Substitutions in a minibinder against adenine phosphoribosyltransferase

The target is adenine phosphoribosyltransferase from Ophiocordyceps: MPIFASAAAHACLLDALEERIRCDFVPLPDVIVGLDARGFLFAPGLALRLGVGFAAVRKVGKLPGSCVDVRYEKEYGGDCFQMQSGAVAAGQNVLVVDDIIATGGSAKAAGDLVRQLNGRVLGYLFILEIAGLNGREKLGDAKTAILLDDA

The starting minibinder is: GYKLKIEPIERDGREFIKVTLTDKDGNLVRRMIMTPRAFEFMKVIAGPEYLAENFGFIIDFMIKYLQ

Here is the predicted structure of the unmutated complex.
């Protein structure tokens, strides 16, 4: 984890992500939702930079308390994801973040959980996209931003 | 060695940087578009004086390591 082992590199990453959020997403999010596990390395710091809350999406069985869940199909079988019922209040604007979008399944699951709690999905933000997997297609019309975007 | 072409571009009134990486034979290795702050991030993790040499490796490393 060289990026996160260096405070300077981590700060630069957060600066770039914050810049992208302030330019691309209007209104600004009320909550940053990060995905298990690598989204947790930077999403809480990003939320702090923006002055907003962080909520985790994890595979089922890993969060305490009352949760909502969603099942989605993956290439290698299905997964079930959960979010705490109090993580997002109705009407709040949510940005879903993760390091990489591949098939888009986990990101879509996070968006579905936000909607189950009556939150609004502003969109999705990733550092990188895996070419050829068309993950953005699973996210529908929601705005998707990629920090280091293949041309 | 590798060569890196850096071009400021504009999209929807916003400033971006197009980065084109080619190998020693002139073959395209990778082309990316990013904001100025995202480019600063790449310079920090690659080392500014080694950016051309390290750019492709760092992208590949992030893909493998962050998966």
């Amino acid at each position: 984890m060289p990026i996160f082992a260096s405070a300077a590199a981590h700060a630069c990453l957060l600066d770039a992500l914050e810049e992208r959020i302030r330019c691309d997403f209007v209104p600004l999010p009320d909550v940053i939702v990060g995905l298990d596990a690598r989204g947790f390395l930077f999403a809480p710091g990003l939320a702090l930079r923006l002055g907003v809350g962080f909520a985790a999406v994890r595979k089922v069985g890993k969060l305490p308390g009352s949760c909502v869940d969603v099942r989605y199909e993956k290439e290698y079988g299905g997964d079930c994801f959960q979010m705490q019922s109090g993580a997002v209040a109705a009407g709040q604007n949510v940005l879903v973040v993760d390091d990489i979008i591949a098939t888009g399944g986990s990101a879509k699951a996070a968006g579905d959980l936000v909607r189950q709690l009556n939150g609004r999905v502003l969109g999705y933000l990733f550092i990188l996209e895996i070419a050829g997997l068309n993950g953005r297609e699973k996210l529908g019309d929601a705005k998707t931003a990629i920090l280091l975007d293949d041309a | 060695g590798y060569k890196l072409k850096i071009e400021p571009i504009e999209r929807d009134g916003r400033e971006f940087i197009k980065v084109t990486l080619t190998d020693k034979d002139g073959n395209l290795v990778r082309r990316m578009i990013m904001t100025p702050r995202a480019f600063e991030f790449m310079k920090v993790i690659a080392g500014p004086e080694y950016l051309a040499e390290n750019f492709g490796f760092i992208i590949d490393f992030m893909i493998k390591y962050l998966q």

All structures and binding effects here are computational predictions; nothing was measured experimentally.

The first variant is F41Y. The binder's Phe41, in helix 1, rests against the target's Ile3, Cys12 and Leu13. Predicted affinity for the target worsens. Tyr41 keeps Cys12 and Leu13 but loses Ile3, and a new salt bridge from binder Arg37 to target Asp15 does not compensate. A hydroxyl is probably hard to accommodate in so nonpolar a patch.

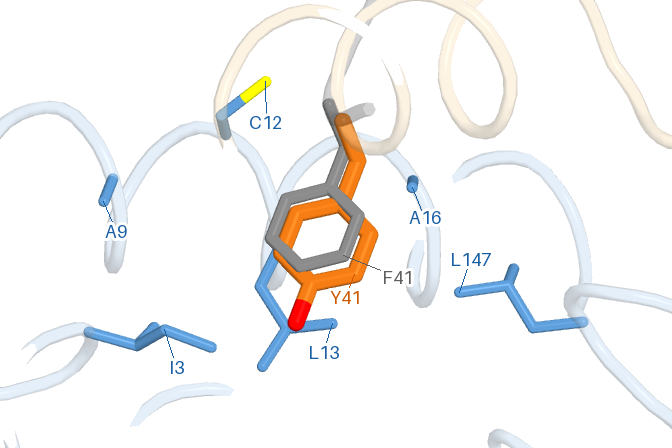
F41Y, with the old side chain gray, the new one orange, and target residues including Ile3, Cys12 and Leu13 blue. The close-ups each come from a single predicted structure, whose polar contacts are dashed; the text follows the consensus of the predictions, so the two can differ.

F41L replaces the same ring with an aliphatic side chain. Grafting it onto the current lead, still the starting design, loosens the predicted grip. Leu41 also holds Cys12 and Leu13 and gives up Ile3, which binder Ile45 now touches. Hydrophobicity alone seems insufficient, so the ring's size and shape likely matter.

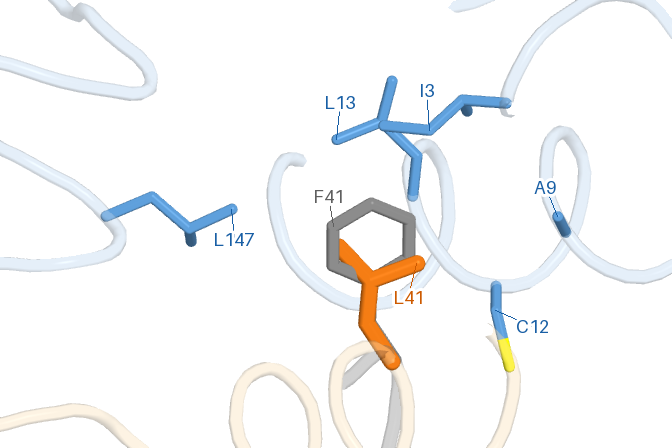
F41L beside target Ile3, Ala9, Cys12, Leu13 and Leu147.

R30H+T35F+V44A changes binder Arg30, which forms a salt bridge from strand 3 to target Asp150; the loop residue Thr35, which hydrogen-bonds to target Glu19; and Val44 in helix 1, which touches target Ala9 and Cys12. Placed in the current lead, the set shifts predicted binding unfavorably. His30 has no stable partner, Ala44 keeps only Cys12, and Phe35 trades the hydrogen bond for contact with target Glu19, Arg20, Cys23 and Ala151. The binder moves, and its Ile33 takes over from Arg31 in pairing with the Ala151 backbone. Lost polar anchors may be responsible, but no substitution can be singled out.

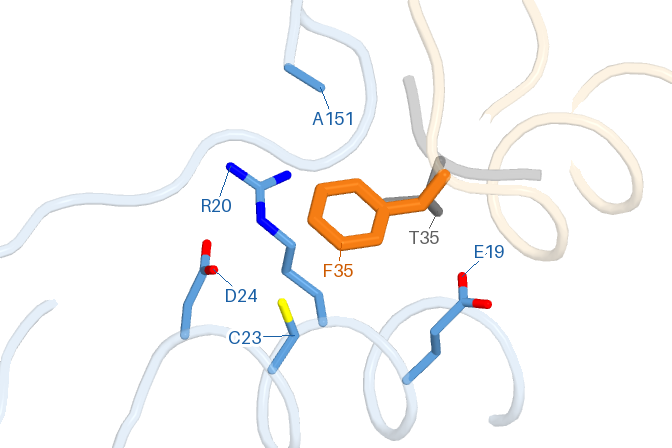
T35F near target Glu19, Arg20, Cys23 and Ala151.

Next is I33V+F61E+L66F. Binder Ile33, in strand 3, pairs its backbone with target Asp149 and touches Ala151. In helix 2, Phe61 has no persistent target contact, while Leu66 lies against target Arg38, Asp99 and Ile100 and makes a backbone hydrogen bond to Arg38. Predicted affinity improves, and this variant becomes the current lead. Val33 keeps the pairing without touching Ala151, and Glu61 stays out of contact. Phe66 retains the hydrogen bond, Asp99 and Ile100, and adds target Ile127 and Leu128, while binder Tyr65 takes over the packing against Arg38. The ring's reach into hydrophobic surface is a plausible explanation, though the three substitutions arrive together.

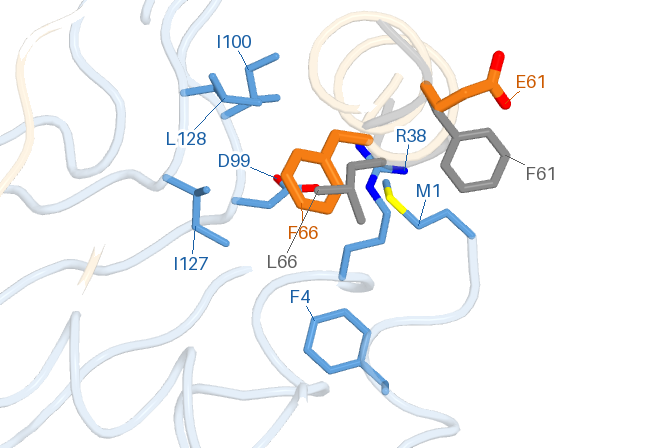
L66F and F61E, with target residues including Arg38, Ile100, Ile127 and Leu128.

I58E puts a charge in helix 2, where binder Ile58 has no lasting contact with the target. Grafting it onto the current lead greatly loosens the modelled grip. Glu58 finds no partner either, but binder Met62 loses target Ile3 and binder Tyr65 loses target Arg38. The effect looks indirect: isoleucine may help seat the helix in a way that glutamate cannot.

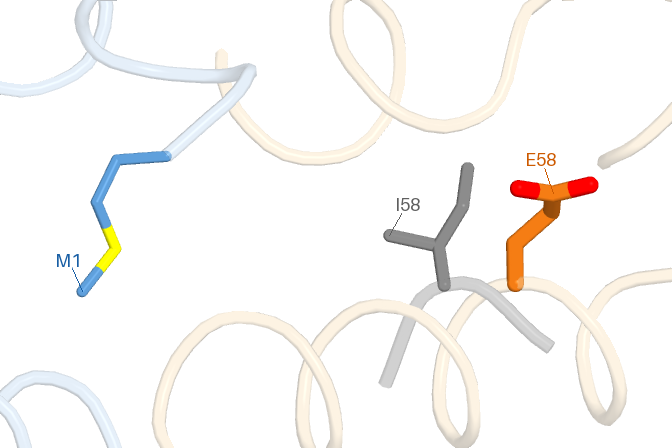
I58E shown with target Met1.

E61A+Y65H+F66H alters the binder's noncontacting Glu61, its Tyr65 against target Arg38, and its Phe66 on the target loops around Ile100 and Leu128. In the current lead, the combination leaves predicted binding about where it was and is not kept. Ala61 makes no contact, and both histidines hydrogen-bond to Arg38, His65 through its backbone. His66 touches only Arg38 and Ile100, and the binder loses hydrogen bonds to target Glu19 and Cys23. The polar contacts at Arg38 may offset these losses.

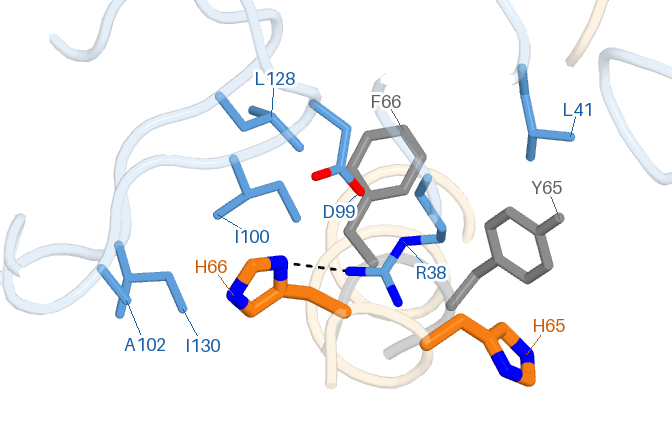
F66H and Y65H near target Arg38, Leu41, Asp99 and Ile100.

A38G removes the methyl group with which binder Ala38, in helix 1, meets target Leu147. Computed affinity is essentially maintained, and the current lead stands. Gly38 only grazes target Ala16, Glu19 and Leu148, which suggests that the Leu147 contact contributes little.

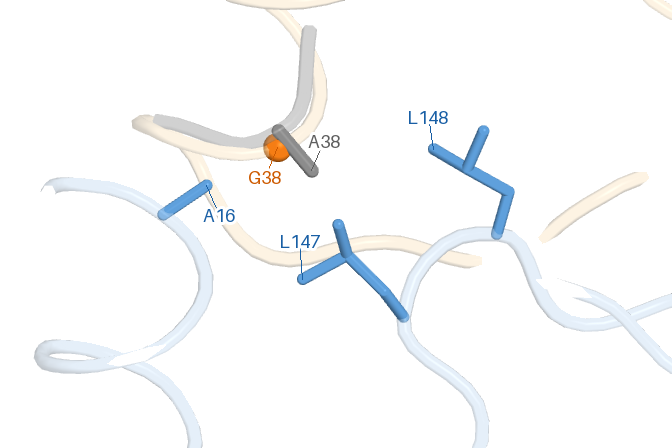
A38G beside target Ala16, Leu147 and Leu148.

R37I changes the neighboring binder Arg37, which lies along target Asp15, Ala16 and Glu19 and makes a backbone hydrogen bond to Glu19. Grafting it in leaves the predicted grip much the same, so arginine stays. Ile37 covers the same residues without the hydrogen bond, and binder Tyr65 leaves target Arg38. Despite the acidic surroundings, this position apparently needs no positive charge.

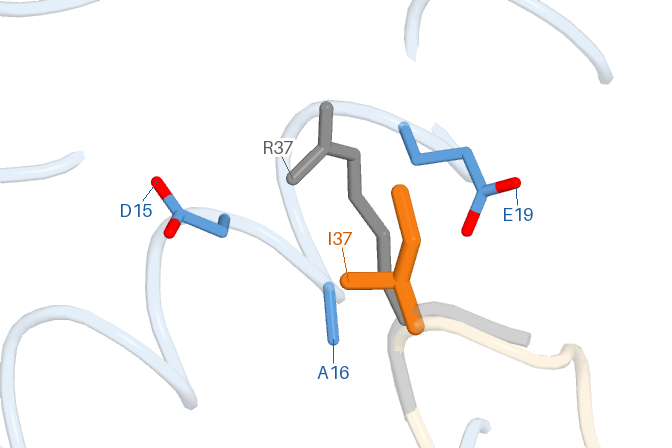
R37I alongside target Asp15, Ala16 and Glu19.

I6L falls in strand 1, where binder Ile6 is away from the target. Placed in the current lead, it shifts predicted binding favorably and is carried forward. Leu6 does not reach the target either, and binder Arg37 loses its backbone hydrogen bond to target Glu19. The contacts do not explain the gain; better packing within the binder is one possibility.

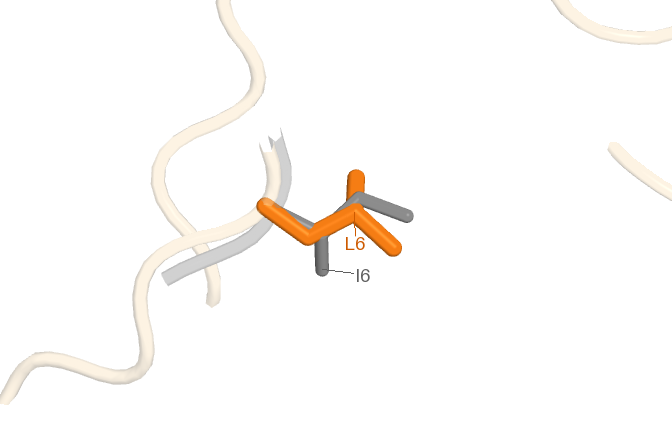
I6L, with no target residue near enough to be drawn.

F41I returns to the binder ring that sits on target Ile3, Cys12 and Leu13. Predicted affinity worsens sharply. Ile41 still touches all three, but despite some new contacts elsewhere, binder Met42 and Met62 lose target Leu148 and binder Val44 loses Cys12. A beta-branched side chain probably sits awkwardly in this helix and disturbs its neighbors. As with tyrosine and leucine, overall fit seems to count for more than any one contact.

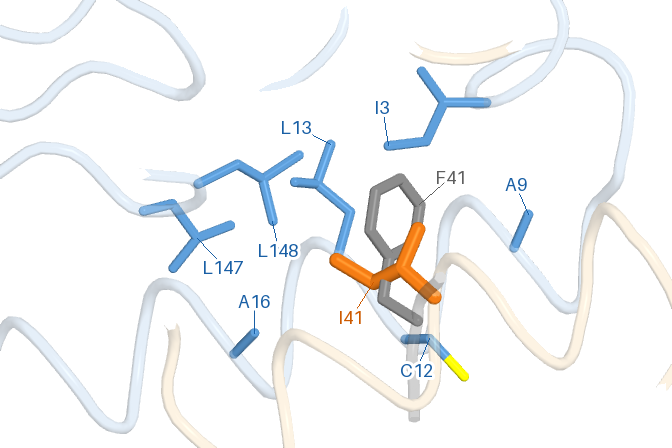
F41I among target Ile3, Cys12, Leu13 and Leu148.

M32F enlarges binder Met32, which rests on target Leu148 and Asp149 from strand 3. Grafting it onto the current lead loosens the predicted grip severely. Phe32 keeps both contacts and adds target Asp150, but binder Arg30 loses its salt bridge to that aspartate. Binder Met62 and Phe66 also come away from target Leu148 and Leu128, respectively. A rigid ring may crowd a space into which methionine can bend.

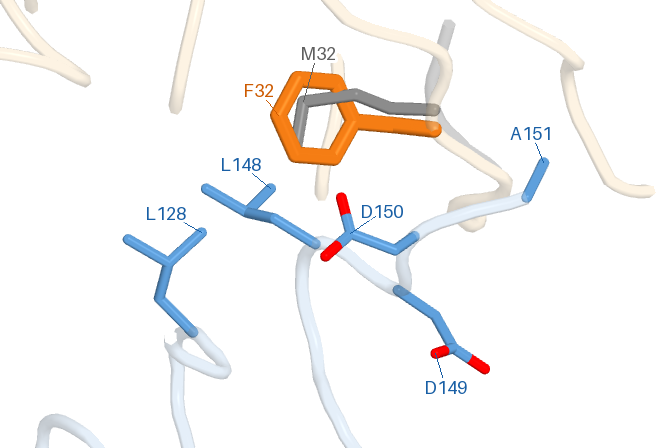
M32F with target Leu128, Leu148, Asp149 and Asp150.

R31E+F41Y+Y65W involves binder Arg31, whose backbone pairs with target Ala151; Phe41, on its hydrophobic patch; and Tyr65, now only brushing target Arg38 and Leu41. Together they shift computed binding unfavorably. Glu31 preserves the pairing, and Trp65 spreads over target Ile3, Phe4, Arg38 and Leu41. Tyr41 gains target Ala9 but again loses Ile3, and the salt bridge to target Asp150 disappears. F41Y was unfavorable alone and may explain part of this result.

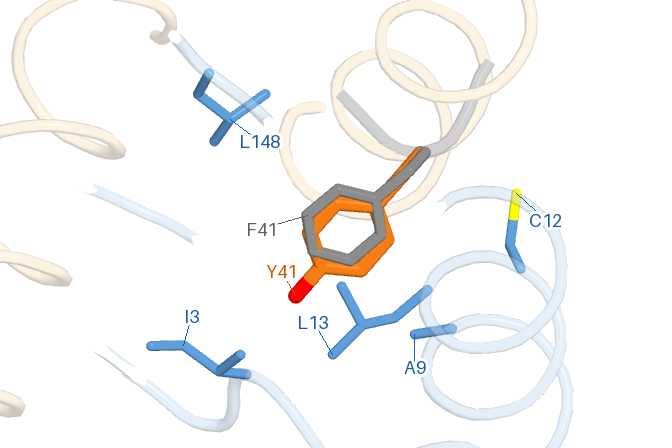
F41Y near target Ile3, Ala9, Cys12, Leu13 and Leu148.

V33Y+M62F+F66Y replaces binder Val33, paired with target Asp149; Met62, which spans target Ile3, Leu128 and Leu148; and Phe66, on target Asp99, Ile100, Ile127 and Leu128. Predicted affinity falls. Tyr33 keeps the pairing and touches target Ala151, Phe62 meets target Met1, Ile3 and Ile127, and Tyr66 holds only target Ile100 and Ala102. Binder Arg30 and Arg31 both release the target's C-terminal tail. The combined bulk may keep helix 2 and strand 3 from seating well at once.

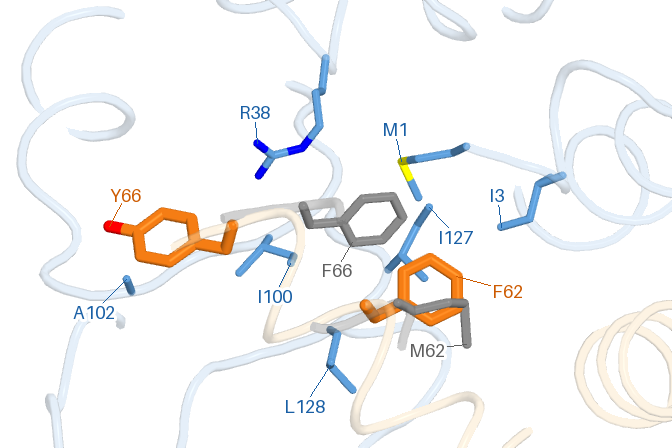
F66Y and M62F with target Met1, Ile3, Ile100, Ala102 and Ile127.

M32A+T35D+F66Q reaches three parts of the interface: binder Met32 on target Leu148 and Asp149, Thr35 at target Glu19, and Phe66 on the target loops. Grafting the set onto the current lead greatly weakens the expected grip. The binder can no longer be placed reliably, so its new contacts are unknown. Removing hydrophobic surface while putting an acid where Thr35 met Glu19 could plausibly account for the loss.

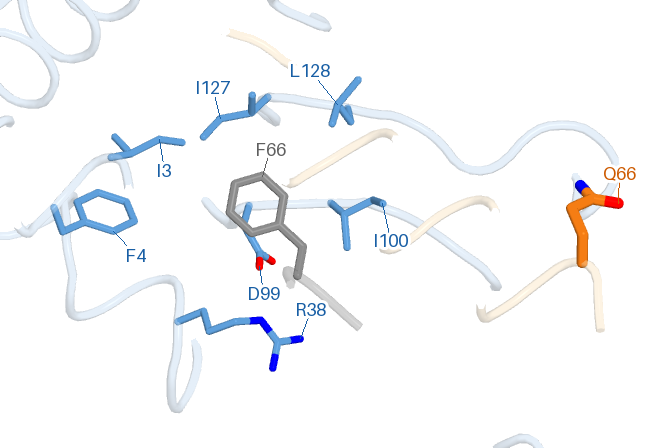
F66Q, with the variant overlaid on the earlier design's pose, near target Arg38, Ile100, Ile127 and Leu128.

R30N+R31W+Y65E replaces the binder arginines that engage target Asp150 and Ala151, along with the tyrosine that skims target Arg38 and Leu41. In the current lead, these produce a large unfavorable shift in predicted binding. Again the binding geometry is too uncertain to read. Asparagine cannot reproduce the salt bridge, but its share of the effect is unknown.

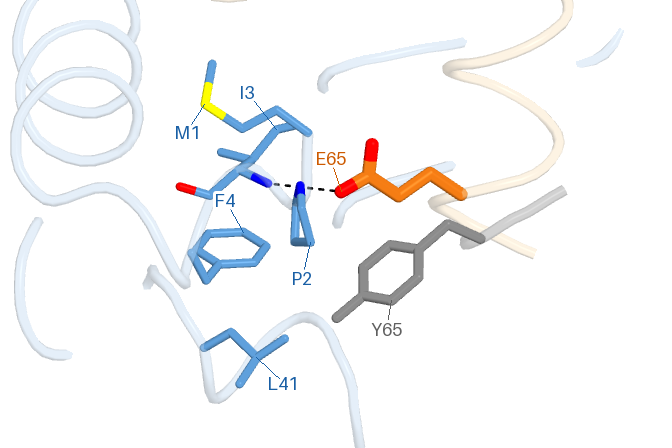
Y65E shown with target Met1, Pro2, Ile3, Phe4 and Leu41.

M42R introduces a charge in helix 1, where binder Met42 touches target Leu148. Modelled affinity drops steeply. Arg42 still reaches Leu148, but binder Met62 loses target Ile3 and binder Phe66 loses target Leu128. Farther off, binder Arg14 loses a salt bridge to target Asp24, and binder Arg11 approaches the like-charged target Arg20. Accommodating a guanidinium group beside leucine probably unsettles the wider interface.

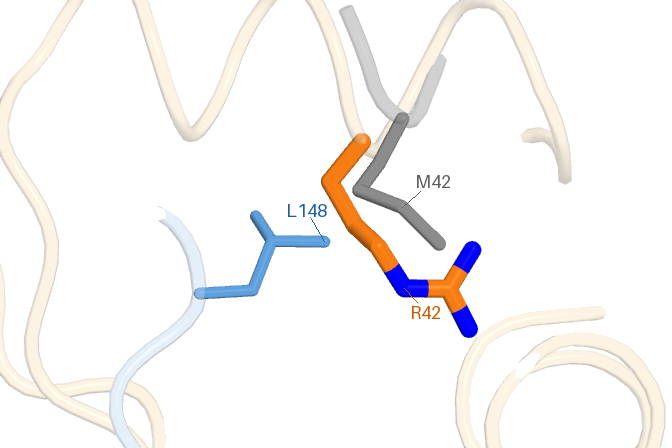
M42R beside target Leu148.

R37Q+I45V+F66A changes binder Arg37, now against target Ala16 and Glu19; Ile45, in light contact with target Ile3 and Ala9; and Phe66 on the target loops. Grafting it in leaves the predicted grip roughly unchanged, and it is not adopted. Gln37 touches target Asp15 and Ala16, Val45 grazes Ala9, and Ala66 keeps only target Ile100. Binder Ile59 and Ile63 pick up target Leu128 and Ile130, perhaps compensating. In this combination, at least, the ring at 66 appears dispensable.

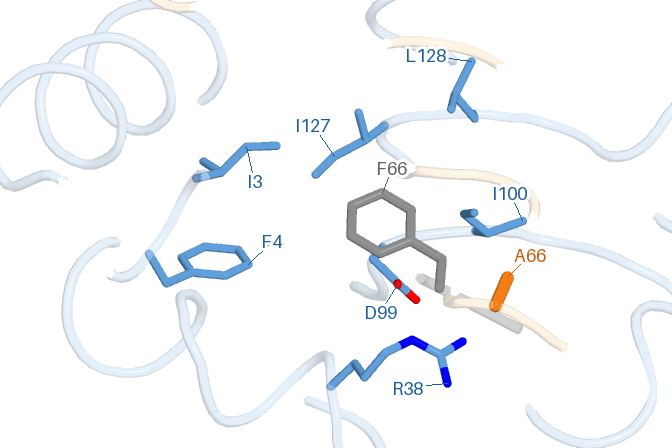
F66A near target Arg38, Asp99, Ile100, Ile127 and Leu128.

V33I restores the starting residue where binder Val33 pairs with the backbone of target Asp149. Placed in the current lead, it leaves predicted binding about where it was, and valine stays. Ile33 keeps the pairing and regains target Ala151 to no evident benefit. This suggests that the earlier gain from I33V+F61E+L66F came from helix 2, although F61E and L66F were never tested singly.

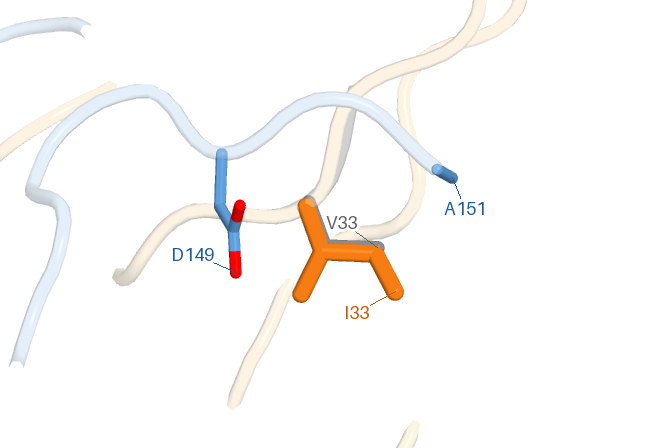
V33I beside target Asp149 and Ala151.

The best design overall carries I6L+I33V+F61E+L66F, has a confidently modelled interface, and is predicted to bind far better than the start: GYKLKLEPIERDGREFIKVTLTDKDGNLVRRMVMTPRAFEFMKVIAGPEYLAENFGFIIDEMIKYFQ

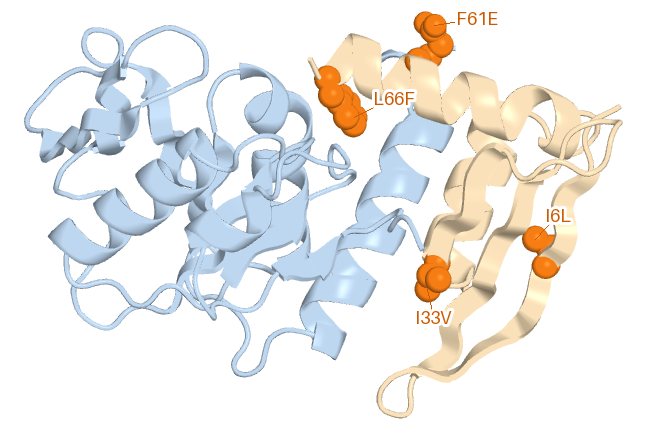
The final complex, with the target pale blue, the binder pale orange, and side chains that differ from the start as orange spheres.

Against this target, the predictions favor a binder that lays a strand along the C-terminal tail and covers the adjoining hydrophobic surface with two helices. Binder positions 31 and 33 pair through their backbones with target Ala151 and Asp149, and valine or isoleucine serves at 33. Around them, the favored design keeps binder Arg30 at target Asp150, binder Thr35 at target Glu19 and binder Arg14 at target Asp24, though none of these polar contacts was tested in isolation.

The clearest side-chain preferences are for phenylalanine at binder position 41, against target Ile3, Cys12 and Leu13, and for flexible, nonpolar methionines at 32 and 42, against target Leu148. In helix 2, the predictions favor hydrophobic cover of target Ile100, Ile127 and Leu128, supplied here by binder Met62 and Phe66, although histidine or alanine at 66 is tolerated in some combinations. Binder positions 37 and 38 also allow some latitude. Away from direct contact, leucine is preferred to isoleucine at 6, and isoleucine to glutamate at 58. The predictions argue against tyrosine, leucine or isoleucine at 41, a rigid ring at 32, a positive charge at 42, and combinations that add bulk or remove anchors at several sites at once.